# Reading a minibinder interface, substitution by substitution

Our target is a PH domain-containing protein from Hyphomicrobiales, or possibly one domain of it: MSVRPGTERKVPEEQKMDLLERLGALHHALQLGATVEDTQAWMQALVAIRREVEADPASDRYDRETVDVMERKIAELVSEIVAGKAEPDFKPARTWVAALGAAVHRRRSAAAGNGGESGTKLN

Our starting design is an 89-residue minibinder: MSERERYERLLEELDRAAREALEARERLTEEDVARMSREDRVMYERLKDMGPEERRELVAALREEPASAGWLEGVIEFFEEAAREFRKL

Folding the sequences together gives this model.
């Protein structure tokens, strides 16, 4: 049995990181004794995270509010690092990154069918 | 200890941390909520519709479709911070 050769499948754009992957990478970076140079990558990650949250039709107002707080906590952490504080406080930034990630993870698990047939609002 | 056993211990920690945060939230009065900083208010709003069933569903979802252990630790930290903030009131 022969199959027609030759229709090339389009490869998905593999360069987009998924929102959960972005949040996980950011959370990990916020615990590694970060330097001033690291903060530029955080600010780039924040731009991407906000864009993904705003583009996702499943996002709600609490997700956007969480992004607002997360950005502020990271900006405060960056200020401490740039000022040369001996022990910058990573905890608030890590907390708010995790809060957004938990919300996204829970929503995706419900969409995968673990929560049943109809989407239940849990807000 | 294997990776699987470590992940299950983290799920137990998550369950405990979430339960403690929800219990601390339940003790808050309207006056307590009114005096929260804006940031604590967002934390409160994130959790206010989560009851015992939603807590159990979160743990079950993370057991069936595991996240990284580092990610799970971050979620535990969120609940622990929420409990601490709510208890200060």
């Amino acid at each position: 049995m022969s199959v027609r050769p030759g229709t090339e499948r389009k490869v998905p754009e593999e360069q987009k990181m998924d929102l959960l992957e972005r949040l996980g990478a950011l959370h990990h970076a916020l615990q590694l004794g970060a330097t001033v140079e690291d903060t530029q990558a955080w600010m780039q990650a924040l731009v991407a995270i906000r864009r993904e949250v705003e583009a996702d039709p499943a996002s709600d107002r609490y997700d956007r509010e969480t992004v607002d707080v997360m950005e502020r906590k990271i900006a405060e952490l960056v200020s401490e690092i740039v000022a040369g504080k001996a022990e910058p406080d990573f905890k608030p930034a890590r907390t708010w990154v995790a809060a957004l990630g938990a919300a996204v993870h829970r929503r995706r698990s419900a969409a995968a069918g673990n929560g049943g047939e109809s989407g239940t609002k849990l807000n | 200890m294997s990776e699987r056993e470590r992940y299950e211990r983290l799920l137990e920690e998550l369950d405990r941390a979430a339960r403690e945060a929800l219990e601390a939230r339940e003790r808050l009065t309207e006056e307590d909520v009114a005096r929260m900083s804006r940031e604590d208010r967002v934390m409160y709003e994130r959790l206010k519709d989560m009851g015992p069933e939603e807590r159990r569903e979160l743990v079950a979802a993370l057991r069936e479709e595991p996240a990284s252990a580092g990610w799970l630790e971050g979620v535990i930290e969120f609940f622990e911070e929420a409990a601490r903030e709510f208890r200060k009131l």

The site is almost entirely helical, drawing on target residues between Leu23 and His27, Asp60 and Lys73, and Lys91 and Ala110. Every structure and change in binding we discuss is computed rather than measured. Each trial is compared with the parent sequence, meaning the best design so far. The starting design has no reliable placement on the target, so its contacts are unknown.

## A61L

We begin with Ala61, in binder helix 4, and lengthen it to leucine. The substitution is predicted to be neutral, and the parent sequence stays. Leu61 rests against target Ser109, a contact that apparently adds little.

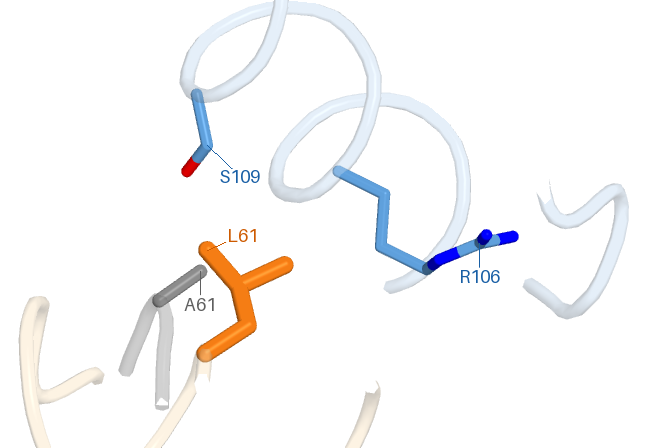
A61L with target Arg106 and Ser109; close-ups show the old side chain in gray, the new one in orange and target residues in blue. Dashes in these pictures mark polar contacts in a single prediction; only those that persist from model to model count as bonds in the text.

## V42R

Now take Val42, in binder helix 3, and give it arginine's long, charged side chain. The modelled interaction gets weaker, so valine stays. The variant has no dependable pose, leaving us no contacts to explain the loss.

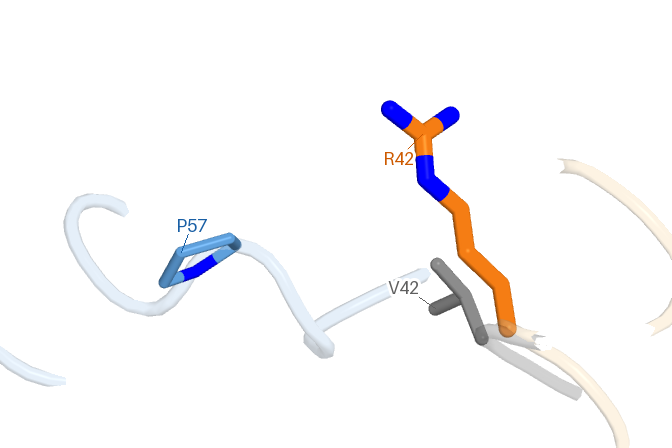
V42R with target Pro57, the old binder laid onto the new pose.

## E39R and E45S

On the same helix, Glu39 becomes arginine and Glu45 becomes serine. The predicted effect is negative, and the pair is dropped. Losing two acids might matter, but the placement remains uncertain and we cannot separate the substitutions.

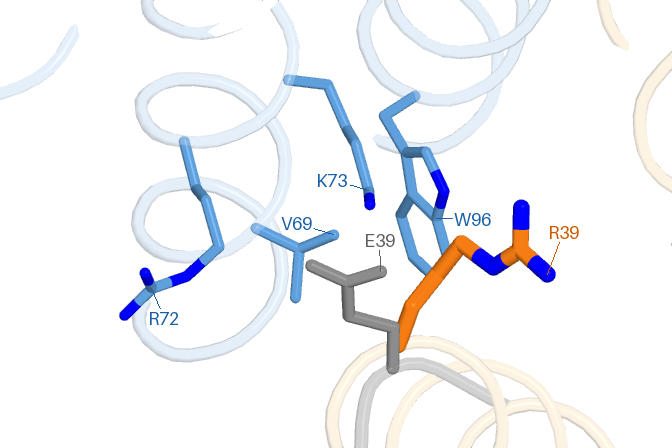
E39R with target Val69, Arg72, Lys73 and Trp96.

## V42Y

What about an aromatic ring in place of binder Val42? Tyrosine is predicted to impair binding and is set aside. No clear contacts emerge, although both replacements here are larger than valine, which suggests limited room.

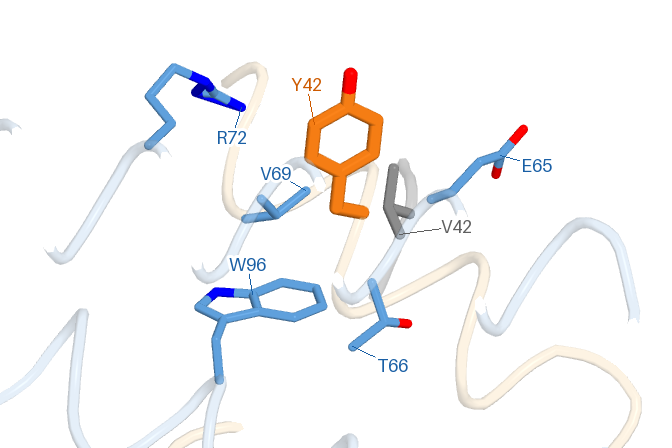
V42Y with target Glu65, Thr66, Val69, Arg72 and Trp96.

## E39F and E65I

Here two binder glutamates turn hydrophobic: Glu39 becomes phenylalanine and Glu65, in a loop, becomes isoleucine. This variant is expected to be a weaker binder, and we leave it behind. Its pose is too uncertain to tell us why.

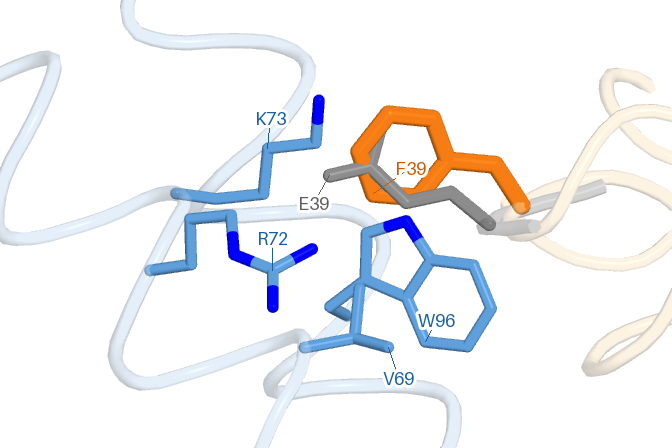
E39F with target Val69, Arg72, Lys73 and Trp96.

## E39Q and D49H

Next, binder Glu39 becomes its uncharged counterpart, glutamine, while Asp49, also in helix 3, becomes histidine. The pair is predicted to be deleterious and is not kept. Again we have no trustworthy contacts. Every variant lacking Glu39 has lost ground, but always with a second substitution aboard.

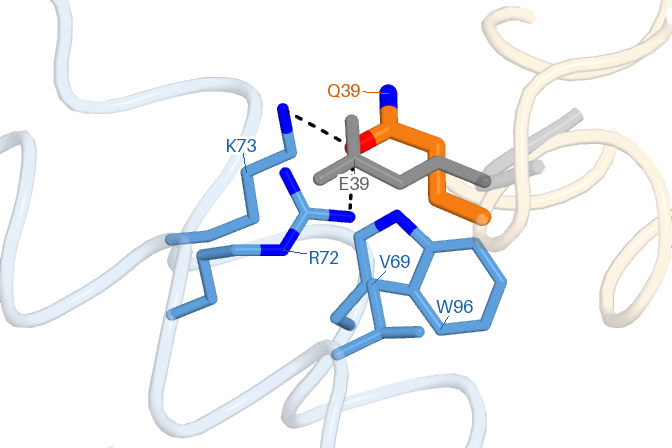
E39Q with target Val69, Arg72, Lys73 and Trp96.

## G74S

We move to binder helix 5, where Gly74 becomes serine. The modelled interaction gets much stronger, and this becomes the parent sequence. We now have a credible pose, in which Ser74 lies against target His27 and hydrogen bonds to it. That small hydroxyl plausibly helps locate the binder, and replacing a flexible glycine may also steady the helix.

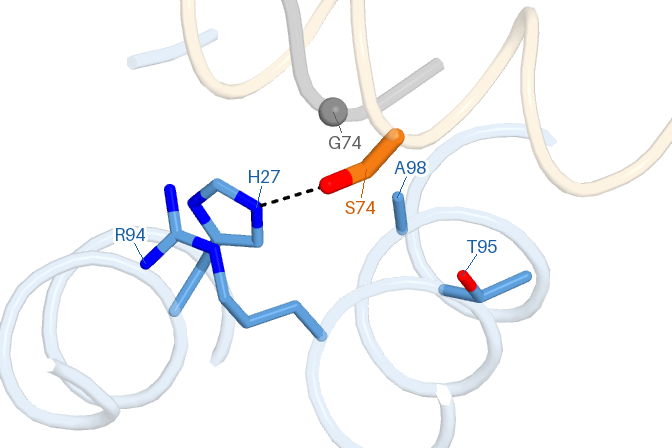
G74S with target His27, Arg94, Thr95 and Ala98.

## E54I and S74L

Glu54, in binder helix 4, only grazes target Arg106, while Ser74 has its bond to target His27. They become isoleucine and leucine, respectively. The predicted effect is strongly negative, and neither is kept. The pose becomes uncertain again. Leucine is bulkier and cannot make serine's hydrogen bond, a likely cause, though Ile54 may share the blame.

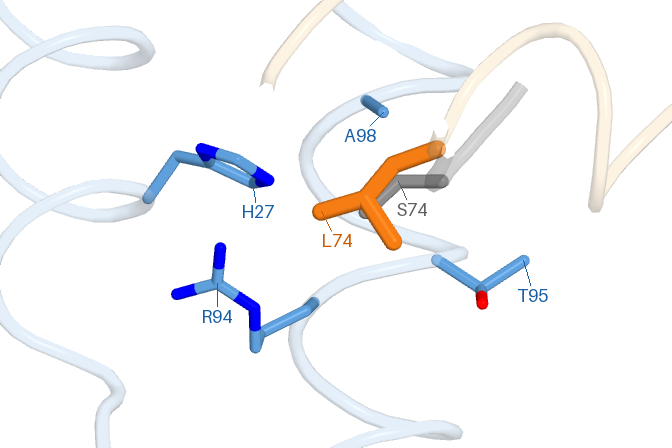
S74L with target His27, Arg94, Thr95 and Ala98.

## W71H

Trp71, in binder helix 5, lies across target Leu23, His27, Ala98 and Gly101. Suppose it becomes histidine. The result is expected to be a far weaker binder, so the parent sequence stands. The pose shifts, and His71 retains only target His27. Perhaps this polar ring suits the patch poorly, though lost contacts alone need not explain so large a drop.

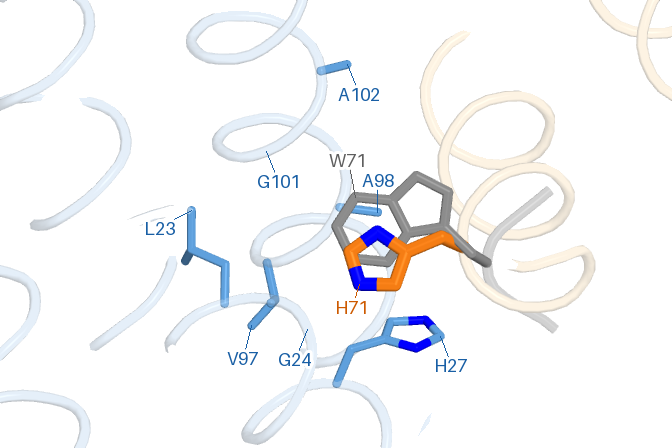
W71H with target Leu23, Gly24, His27, Ala98 and Gly101.

## W71F

The same Trp71, with the same partners, now becomes phenylalanine. This is predicted to improve binding, and we carry it forward. Phe71 gives up target Leu23 but keeps His27, Ala98 and Gly101. The pose shifts here too: binder Glu54 meets target Arg106, binder Leu58 meets target Ala102 and Arg106, and binder Val42 leaves target Thr66. The benefit may come from a smaller nonpolar ring letting helix 4 settle closer.

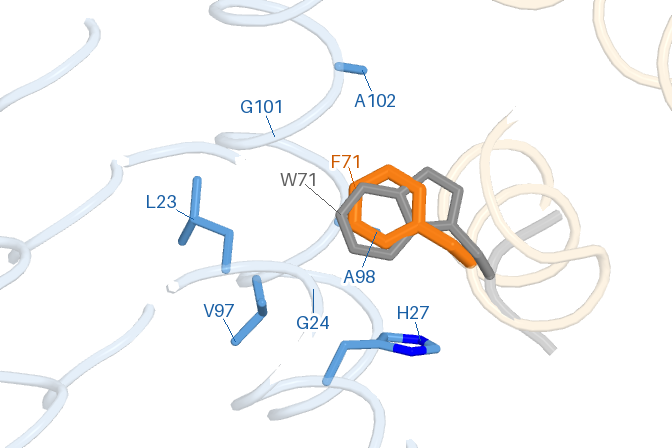
W71F with target Leu23, Gly24, His27, Ala98 and Gly101.

## E54G and A67V

Binder Glu54, now against target Arg106, becomes glycine, and Ala67, a binder loop residue with no consistent partner, becomes valine. Together they are predicted to be beneficial, and both join the parent sequence. Gly54 scarcely reaches Arg106, while Val67 contacts target His105. Binder Asp49 gains a salt bridge to Arg106 and packing against target Tyr62, though it also nears the like-charged target Asp60. The added packing and charge pairing could explain the gain, but we cannot credit either substitution alone.

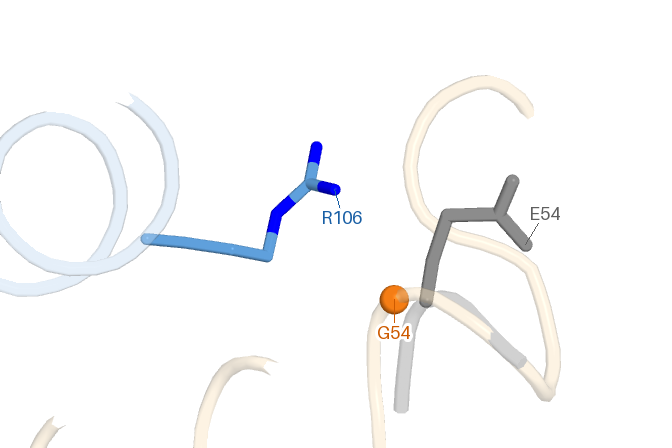
E54G with target Arg106.

## G70H

Gly70, in binder helix 5, just brushes target His27 and Arg94. Replacing it with histidine leaves the modelled interaction about the same, so glycine stays. His70 is equally marginal to both residues, suggesting that its ring finds little to hold.

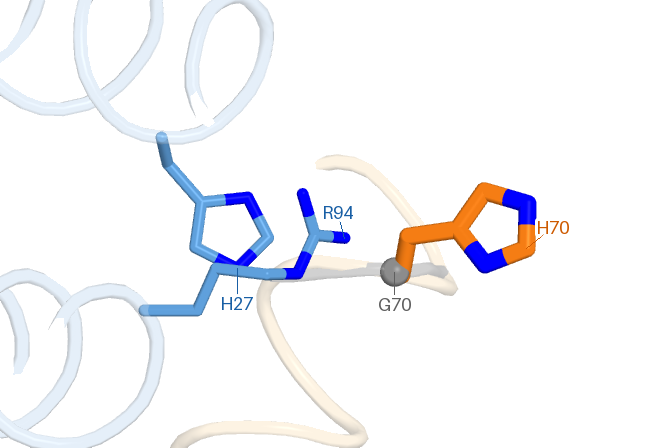
G70H with target His27 and Arg94.

## E65L

Back in the binder loop, Glu65 makes glancing contact with target His105 and becomes leucine. The predicted effect is neutral, and the parent sequence is unchanged. Leu65 does pack against His105, so a new contact need not bring a gain.

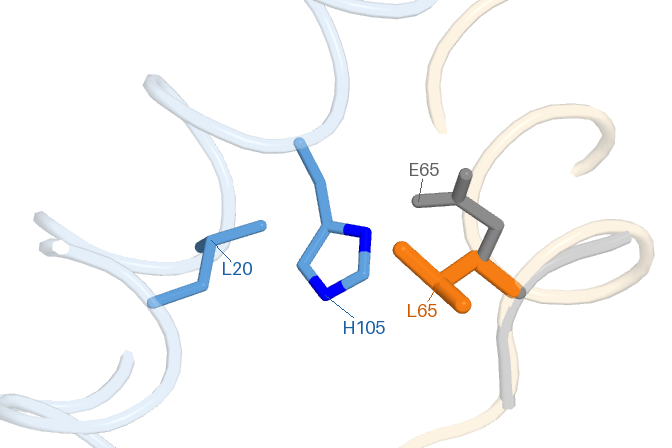
E65L with target Leu20 and His105.

## G70Y

We return to binder Gly70, at the fringe of target His27 and Arg94, with tyrosine. This variant is expected to bind about as well and is not adopted. The larger ring still only skims those residues, so this position probably lies at the interface's edge.

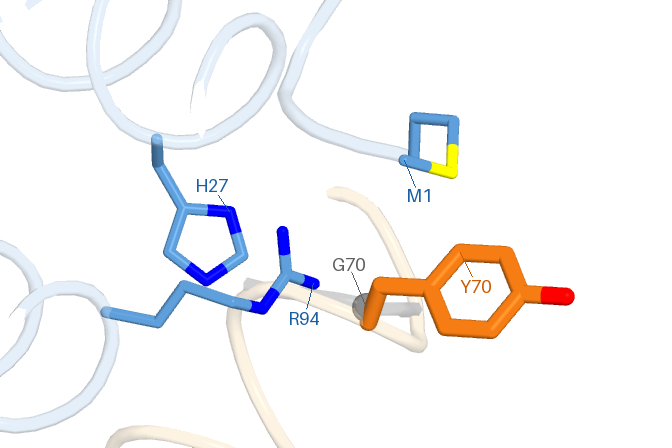
G70Y with target Met1, His27 and Arg94.

## M50Y

Met50, in binder helix 3, leans on target Arg106. Tyrosine here is predicted to be neutral, and methionine remains. Tyr50 preserves that contact, so either side chain seems adequate. Elsewhere, binder Ala61 reaches target His105, binder Asp49 loses target Tyr62, and binder Arg38 moves away from target Arg72, changes that may offset one another.

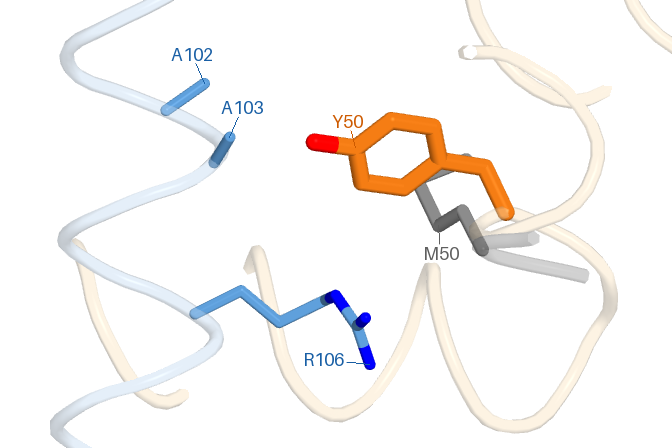
M50Y with target Ala102, Ala103 and Arg106.

## R46V

Consider Arg46, also in binder helix 3. It packs against target Tyr62, hydrogen bonds to that residue's backbone and to target Thr66, and forms a salt bridge with target Asp63. We substitute valine. Predicted binding hardly changes, and arginine stays. Val46 only grazes Tyr62 and Thr66, so the contacts do not explain this tolerance. Arginine's bonds may merely repay the cost of ordering it and stripping away water.

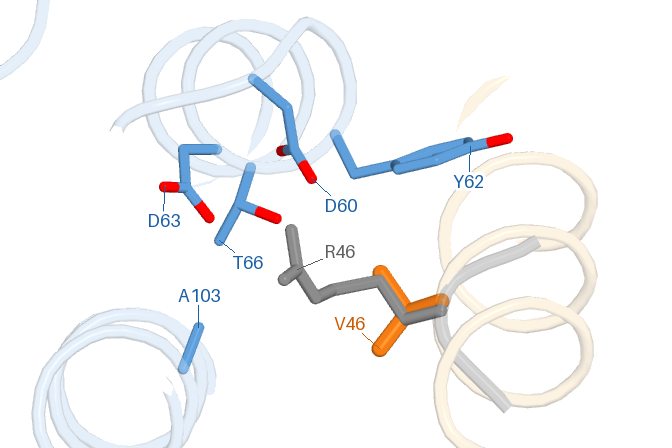
R46V with target Asp60, Tyr62, Asp63, Thr66 and Ala103.

## R38N and F71L

Arg38, in binder helix 3, sits near another positive charge, target Arg72. Binder Phe71 currently touches target Gly24, His27, Ala98 and Gly101. They become asparagine and leucine, respectively. The modelled interaction holds steady, and neither is carried forward.

Asn38 removes the like-charge pairing and lightly brushes target Val69 and Arg72, while Leu71 keeps His27 and Ala98. Target His105 gains a backbone hydrogen bond with binder Glu65 but loses binder Val67. Gains and losses might cancel, or all might be small.

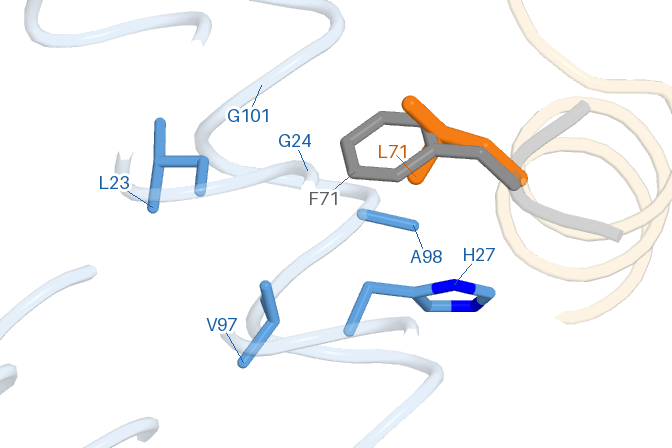
F71L with target Leu23, Gly24, His27, Ala98 and Gly101.

## F71T

Now binder Phe71 alone, on that same patch, becomes the small, polar threonine. The substitution is predicted to be neutral, so phenylalanine stays. Thr71 trades the ring's packing for a hydrogen bond to target His27, and target His105 again exchanges binder Val67 for a backbone bond with binder Glu65. These bonds may compensate. Neither small size nor polarity, then, seems enough to explain histidine's result, although that came in a different parent sequence.

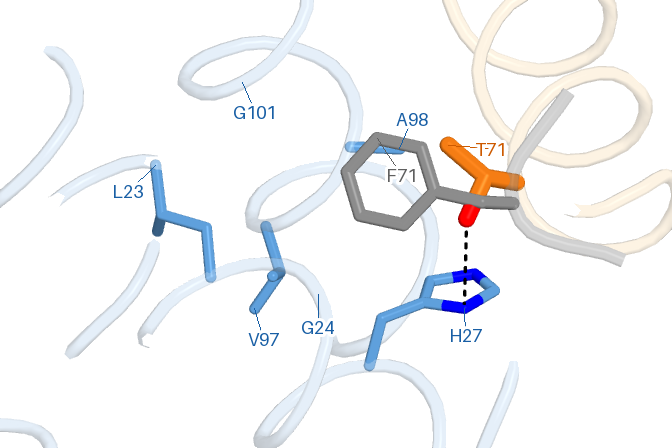
F71T with target Leu23, Gly24, His27, Ala98 and Gly101.

## R38K

Binder Arg38, close to target Arg72, becomes lysine and so keeps its charge. Binding is expected to be much the same, and the parent sequence stands. Lys38 has no persistent target contact, which suggests that the neighboring charges cost little.

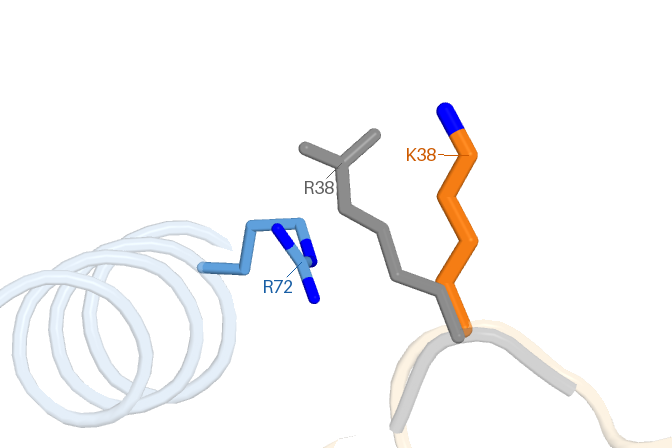
R38K with target Arg72.

## E54G, A67V, W71F and G74S together

The best design overall carries these four substitutions: MSERERYERLLEELDRAAREALEARERLTEEDVARMSREDRVMYERLKDMGPEGRRELVAALREEPVSAGFLESVIEFFEEAAREFRKL

It has a confidently modelled interface and is expected to be a far stronger binder than the starting design.

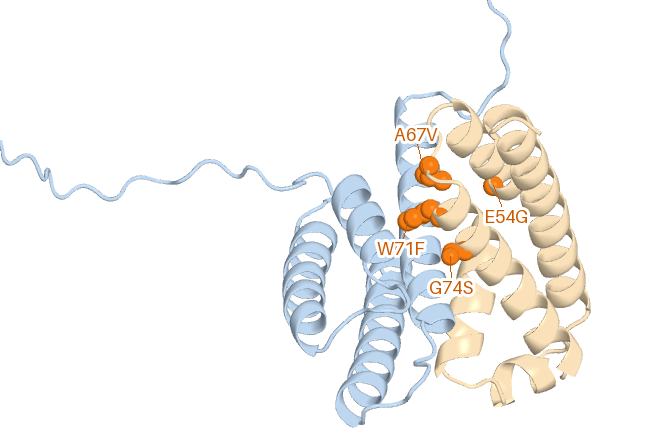
The final complex, with the target pale blue, the binder pale orange and side chains that differ from the start as orange spheres.

So what does this target want? Most clearly, the predictions favor a small hydrogen-bonding side chain, serine, at binder position 74, facing target His27. At binder position 71 they prefer phenylalanine to tryptophan, yet a ring appears optional, since threonine is tolerated, as is leucine alongside R38N. They also favor binder Gly54 and Val67 as a pair, near target Arg106 and His105.

The rest of the modelled interface offers suggestions. Binder Met43, Leu58, Leu62, Val75 and Phe78 lay hydrophobic side chains along the target from Thr95 to Arg106, though no trial varies them. Acidic residues meet the target's positive charges: binder Glu39 pairs with target Lys73, binder Asp49 and Glu57 with target Arg106, and binder Glu77 with target Lys91. Compact binder Val42 fits against target Glu65, Val69 and Trp96. Binder positions 38, 46, 50, 61, 65 and 70 are indifferent to the single substitutions tried.

The predictions argue against histidine at binder position 71 and bulky residues at 42. More tentatively, because the evidence comes from paired substitutions, they disfavor leucine at 74 and giving up the acid at 39.